# Substitutions in a minibinder against a DUF3168 domain-containing protein

The target is a DUF3168 domain-containing protein.

Target sequence: MIEIHLNTRLAPLVDGRLYPGVAPEGAAKPYLVYTVVSQPQSFTLSGPDGGGDANVQVTCWSDDHVEALQTAQALLEEATRSGAEGFGCAGAQRVPDDHDAGLYGIGWEFTLTPLE

Starting binder sequence: SRLLRKYRDLDPGEKVHFFQEHGIFQAALQGFPRGDYRERRRFLRRFDRLFNRFADGVIDRDAFLDELRALVAEYIPDPARREAFIAVVLALD

Predicted starting complex, target first:
Amino acid sequence: MIEIHLNTRLAPLVDGRLYPGVAPEGAAKPYLVYTVVSQPQSFTLSGPDGGGDANVQVTCWSDDHVEALQTAQALLEEATRSGAEGFGCAGAQRVPDDHDAGLYGIGWEFTLTPLE
Amino acid sequence: SRLLRKYRDLDPGEKVHFFQEHGIFQAALQGFPRGDYRERRRFLRRFDRLFNRFADGVIDRDAFLDELRALVAEYIPDPARREAFIAVVLALD
């Protein structure tokens, strides 16, 4: 499952503060929030083969703008790292920056390729 | 309800995963255009706060439903998608 690989690869960047969909109220900063926007199932004559790319939005949030930028850069570098486990990265597109409730949000939409 | 009692006992990070497990985030995703991540995030932040007030007993079920309907009407343009999200939430009850 892509979510397991997202956790293994990305949670260490933020001391485990990786959340699906929304961060809990009062979460320590910085943190990452991800959304799996699409993960098409590929089918063979024998049924699903799990072969489609996943589109995943990941945003870094912090009350310190420089920290948000630095963490988002680390996110990009880790998600695109060649030869890494779990998934490869076929593309990354910057999502619009956000500033909401005193927090800076900086992130990407990645096209992730399942490995094996 | 049994699911609501389970939810109350979770720590904050586990509460977010409870929403994932019960289809809340997928239902929200379907209510917004793909590029509209800002509005989807703001919606989910407000939903999380509203649901926790209900789960903690700060508001009753009728007040929760009134506020939920107002929230989805503010953020989700398609009425069918508003009702789909509400249906996923009501299944937790």

Every structure and binding effect here is a computed prediction, presumably a reasonable guess, and none has been measured.

## 1. V16D

If V16D is made, the binder is predicted to bind the target far worse. In the binder's second helix, V16 rests against target P20, V22 and P24. Aspartate keeps the proline contacts but loses V22, and binder R42 and L44 also lose some packing. The likely cost is placing a charge, which favors water, against a nonpolar patch. The starting design remains the current lead.

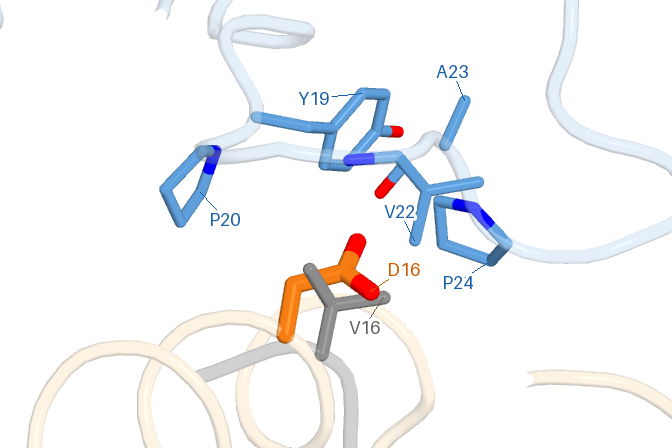
V16D beside target P20, V22 and P24, with the old side chain gray, the new one orange and target residues blue. Here and below, any dashes link polar atoms that lie close in one sampled model; the description keeps to bonds found in a majority of the models.

## 2. H17Y, F19L and Q20H

If H17Y, F19L and Q20H go ahead, the current lead is predicted to be outperformed. All sit in the second helix, where H17 and Q20 touch only target P20. Y17 extends its packing to target L18 and Y19 and hydrogen-bonds to N7 and the L18 backbone. H20 keeps P20 while packing against and hydrogen-bonding to target E3. Position 19 has no stable contact either way. Elsewhere, binder Y37 gains a hydrogen bond to target E109.

Rings that combine a packing surface with a polar group plausibly suit this site, although no substitution can be credited alone. This variant becomes the current lead.

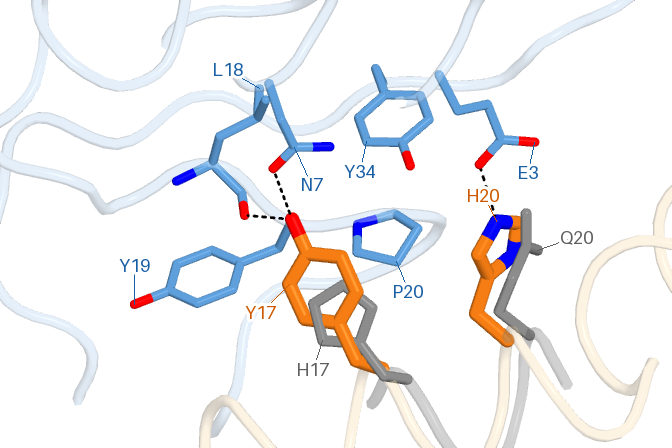
H17Y and Q20H with target E3, N7, L18, Y19 and P20.

## 3. V16A

Following V16A, the target is expected to be bound about as well as by the current lead. Alanine retains target P20 but no longer reaches V22 or P24. Since that loss is tolerated, the aspartate penalty probably reflects its charge more than missing packing. The lead keeps V16.

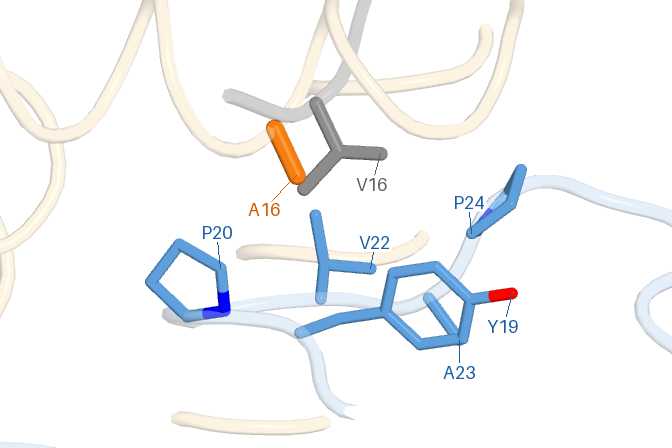
V16A near target P20, V22 and P24.

## 4. R34F

With R34F, the binder is predicted to bind far worse. From a binder loop, R34 lies against target V37 and forms a salt bridge with E109. Phenylalanine cannot pair with that carboxylate and only grazes V37, while binder Y37 loses its own hydrogen bond to E109. A flexible, positive side chain seems to suit this spot better than a rigid nonpolar ring. R34 stays.

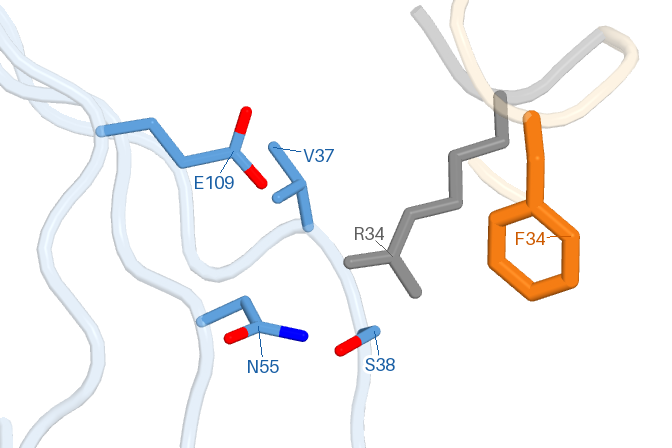
R34F beside target V37 and E109.

## 5. F25M

If F25M goes ahead, the current lead is predicted to be much the better binder. F25, in the third helix, covers target P20, G21 and V22, whereas methionine misses V22. The binder also loses hydrogen bonds from H20 to target E3 and from Y37 to target E109, along with Y37's packing on target V95. These scattered losses suggest that the ring helps seat the binder as a whole. F25 is retained.

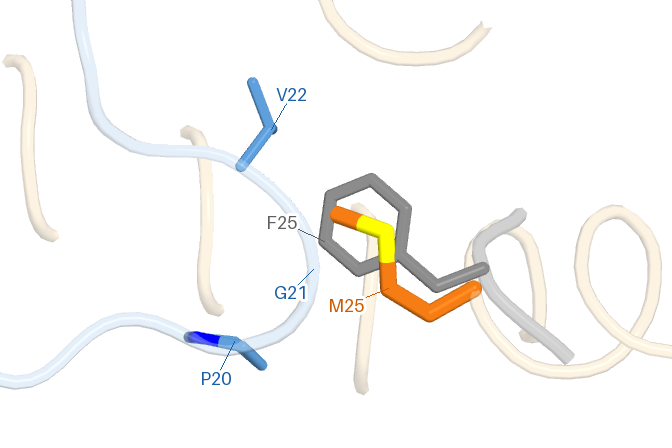
F25M beside target P20, G21 and V22.

## 6. P12N, Y17E and R45M

Following P12N, Y17E and R45M, predicted binding is far weaker than the current lead's. N12, in the second helix, preserves the contact with target P24 and adds a hydrogen bond to the E25 backbone. E17 keeps only target P20, giving up tyrosine's hydrogen bonds and wider packing. In the fourth helix, M45 loses arginine's salt bridge to target D100 and scarcely reaches V22. The stripped-down contact at 17 is a plausible culprit, but the effects cannot be separated. None is kept.

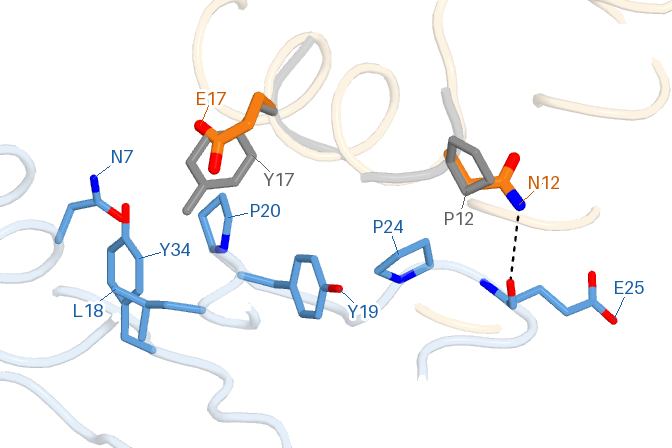
Y17E and P12N with target N7, L18, Y19, P20, P24 and E25.

## 7. F25L, R38I and L44M

If F25L, R38I and L44M are made, the binder is expected to bind far worse. Like methionine, leucine at 25 contacts target P20 and G21 but not V22. In the fourth helix, I38 still packs against target D98 but cannot make arginine's hydrogen bond to the D97 backbone. Position 44 shifts from target G21 to V22. The result fits a need for the ring at 25, though the other substitutions may contribute. The lead is unchanged.

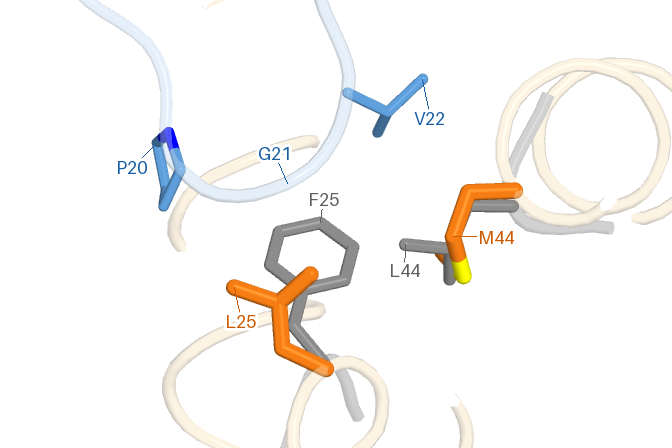
F25L and L44M beside target P20, G21 and V22.

## 8. G13W, Y17M and R34K

If G13W, Y17M and R34K go ahead, the current lead is predicted to be roughly matched. M17 retains only target P20. However, W13, a helical turn away, packs against target Y19 and hydrogen-bonds to the L18 backbone, where glycine had hardly any contact. Tryptophan may therefore be taking over tyrosine's job.

K34 keeps target V37 and gains a backbone hydrogen bond with Q57, but the E109 salt bridge disappears, as does binder Y37's bond to E109. That bridge thus looks dispensable in this combination. The variant is not adopted.

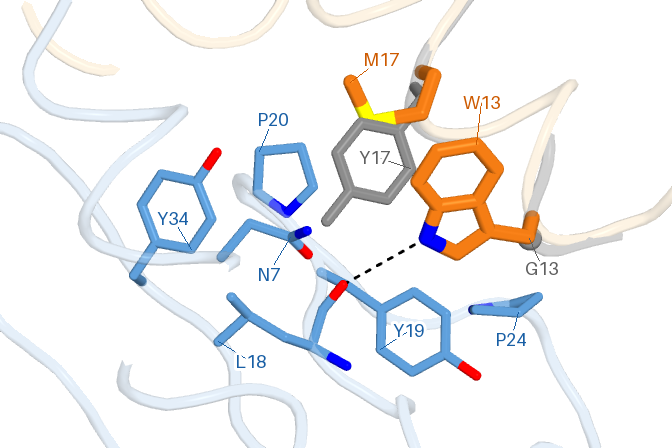
Y17M and G13W with target N7, L18, Y19, P20 and P24.

## 9. R45Q

Following R45Q, the target is predicted to be bound about as well as before. Binder R45 packs against target V22 and pairs with D100, while the shorter, neutral glutamine only brushes them. This salt bridge apparently adds little, perhaps because binder R41 and R42 also pair with D100. R45 stays in the lead.

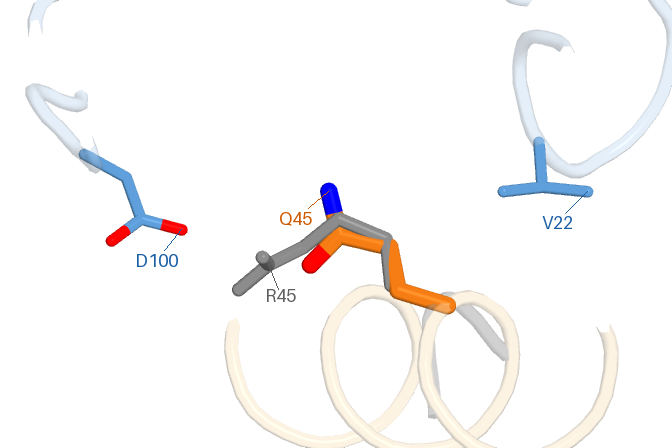
R45Q with target V22 and D100.

## 10. H20T

If H20T is made, predicted binding becomes far worse. Binder H20 hydrogen-bonds to target E3 and packs against E3 and P20. Threonine may be too short to span them, but the variant cannot be reliably placed on the target, so its contacts are unknown. H20 is kept.

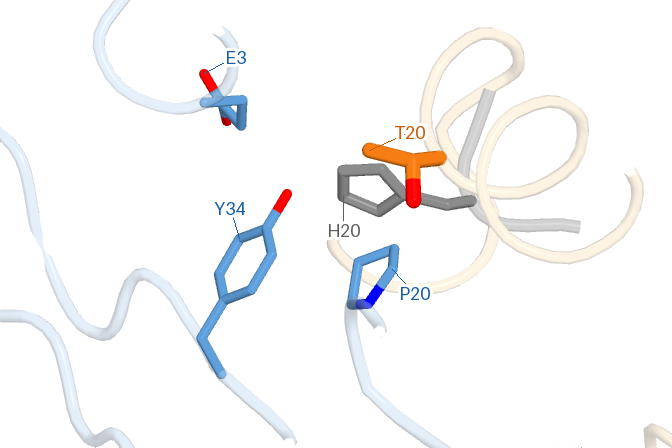
H20T near target E3, P20 and Y34.

## 11. P12A

With P12A, the current lead is expected to be about equalled. Alanine packs against target P24 just as proline does, suggesting that this contact does not need the ring. Binder L44 picks up target V22, and binder R49 forms a salt bridge with target E25, without a clear predicted benefit. The lead keeps P12.

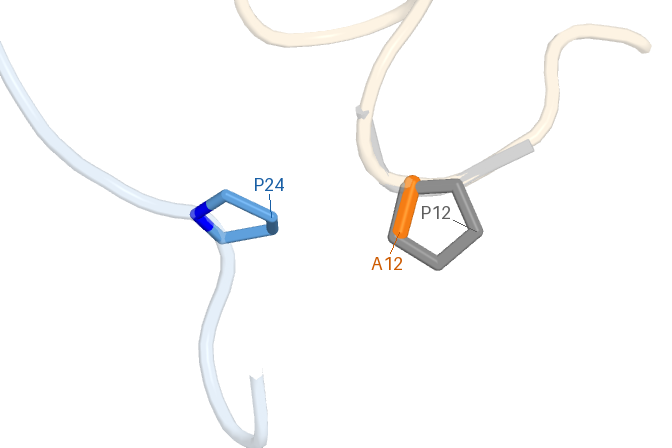
P12A beside target P24.

## 12. F25Y

Following F25Y, the target is predicted to be bound about as well as by the current lead. Tyrosine merely skims target G21, giving up phenylalanine's packing across P20 to V22. Binder V16 also loses target V22, while the L44 and R49 contacts seen with P12A reappear. Direct contacts do not explain why tyrosine is tolerated and methionine is not; the aromatic shape may support the binder's own packing. F25 stays.

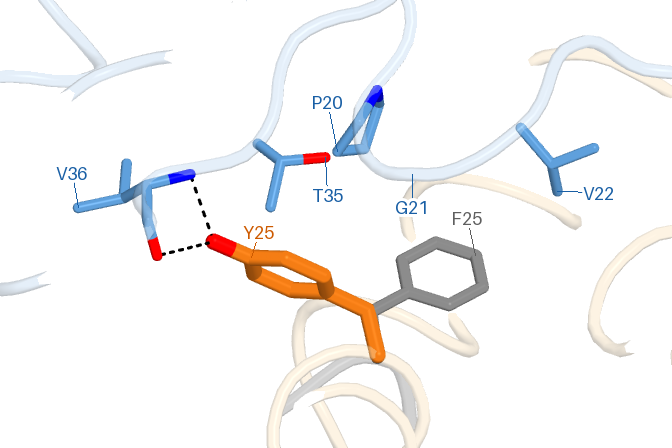
F25Y near target P20, G21, V22, T35 and V36.

## 13. R45I

If R45I is made, the binder is predicted to bind the target better. Isoleucine gives up the salt bridge to target D100 and only lightly touches V22, while binder L44 gains packing on target V22 and binder R49 on target E25. Similar gains accompanied P12A and F25Y without improvement, so contacts alone do not explain this result. A compact hydrophobic group may suit the edge of the nonpolar patch better than arginine or glutamine. This variant becomes the current lead.

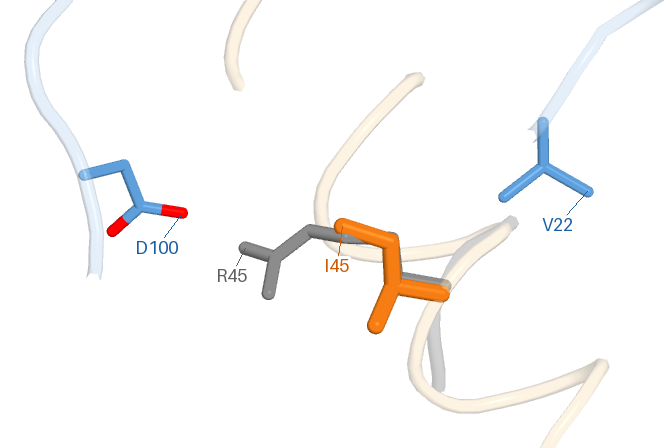
R45I with target V22 and D100.

## 14. R42K

If R42K goes ahead, the current lead is expected to be roughly matched. R42, in the binder's fourth helix, forms a salt bridge with target D100. Lysine preserves the charge but makes no lasting contact, so this particular bridge seems optional. R42 is retained.

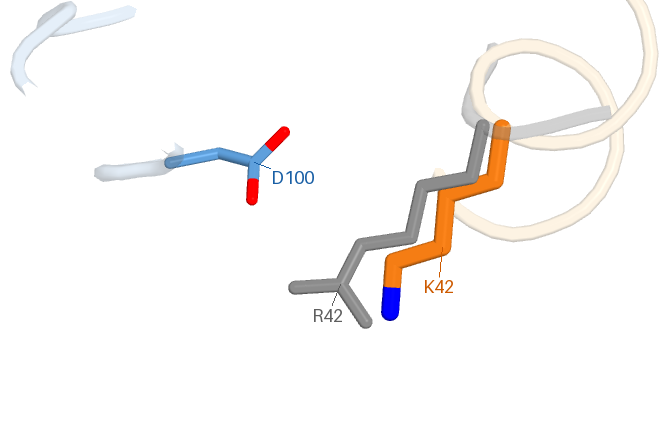
R42K near target D100.

## 15. R40E

Following R40E, predicted binding falls far below the current lead's. From the fourth helix, R40 hydrogen-bonds to the target's strand residues T35 and Q57. Glutamate is shorter, reverses the charge and lacks arginine's donor groups, any of which could matter. The model finds no trustworthy bound arrangement, and R40 stays.

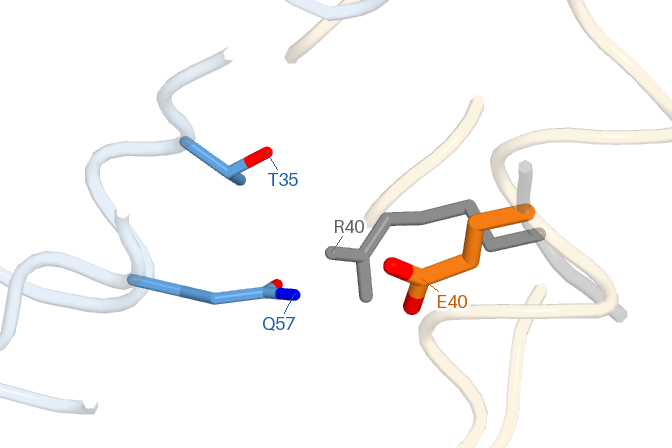
R40E laid onto the earlier design's pose, with target T35 and Q57.

## 16. V16W

With V16W, the binder is predicted to bind far worse. Valine fits against target P20, V22 and P24, whereas the tryptophan variant has no dependable placement. Given that alanine is tolerated, the large indole probably overfills the space. V16 is kept.

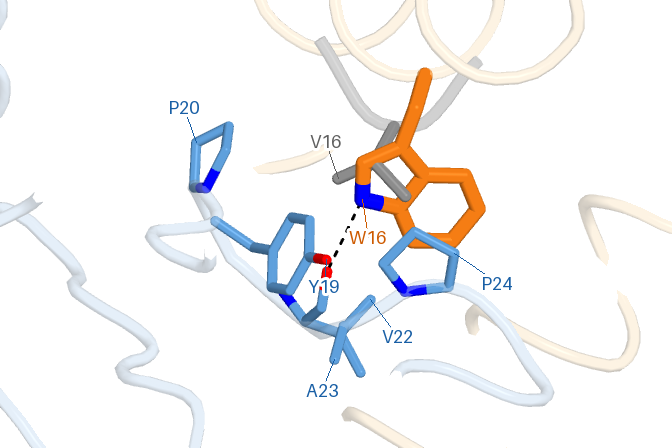
V16W near target P20, V22 and P24.

## 17. R41K

If R41K goes ahead, the current lead is predicted to remain much the better binder. R41, also in the fourth helix, packs against target W61 and forms a salt bridge with D100. Lysine keeps the charge, yet the complex is no longer modelled with confidence. Arginine's flat guanidinium group can lie against an aromatic ring while pairing with a carboxylate, which may explain why lysine is tolerated at 42 but not here. R41 stays.

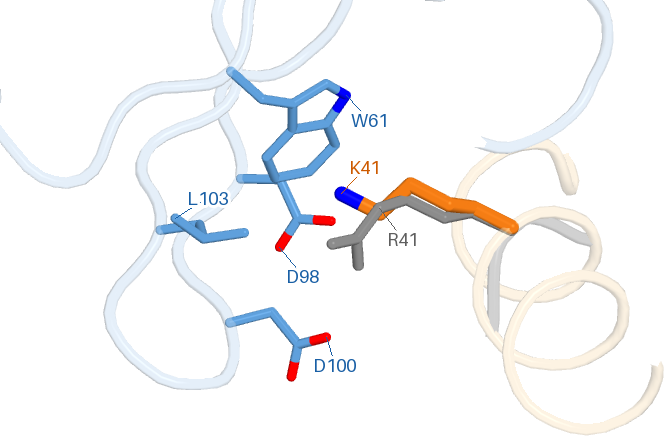
R41K laid onto the earlier design's pose, with target W61, D98, D100 and L103.

## 18. H20P, R42E and L44M

Following H20P, R42E and L44M, the target is expected to be bound far worse than by the current lead. No reliable complex emerges, so explanations rest on the old contacts. Proline removes histidine's means of bonding to target E3 and may distort the second helix. E42 could repel target D100, and M44 replaces a leucine resting on target G21 and V22. Blame cannot be assigned individually, and none is kept.

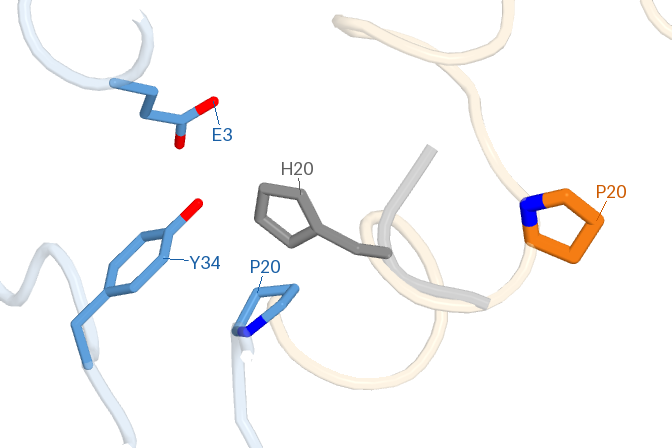
H20P laid onto the earlier design's pose, with target E3, P20 and Y34.

## What the predictions favor

The best design is variant 13, carrying H17Y, F19L, Q20H and R45I. It has a confidently modelled interface and is predicted to bind better than the starting design.

Final binder sequence: SRLLRKYRDLDPGEKVYFLHEHGIFQAALQGFPRGDYRERRRFLIRFDRLFNRFADGVIDRDAFLDELRALVAEYIPDPARREAFIAVVLALD

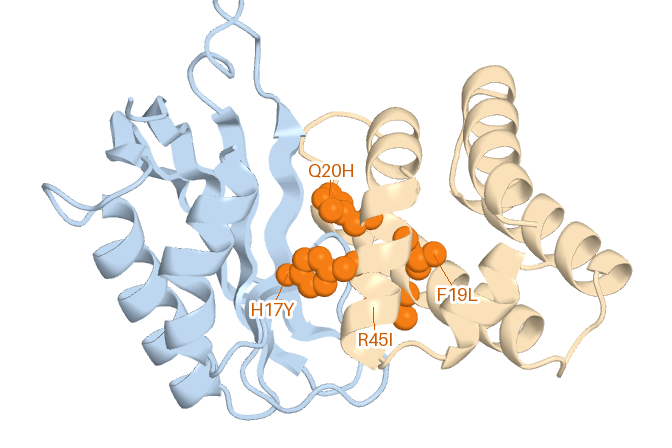
The final complex, with the target pale blue, the binder pale orange and side chains that differ from the start as orange spheres.

Against the target's P20–P24 stretch, the predictions favor a small nonpolar residue at binder position 16, an aromatic ring at 25 and isoleucine at 45. They also favor histidine at 20, reaching target E3, and an aromatic hydrogen-bond donor beside target L18 and Y19, supplied by Y17 or possibly W13.

Along the target's strands, they favor arginine at binder position 40 for T35 and Q57, and at 41 for W61 and D100. Position 34, over target V37, appears to suit arginine or perhaps lysine. Binder Y37 packs on target Q57, V95 and P96, but its importance is untested. Proline at 12 and the salt bridges from 42 and 45 look dispensable.

The substitutions to avoid, on these predictions, are aspartate or tryptophan at 16, threonine at 20, methionine at 25, phenylalanine at 34, glutamate at 40 and even the seemingly conservative lysine at 41.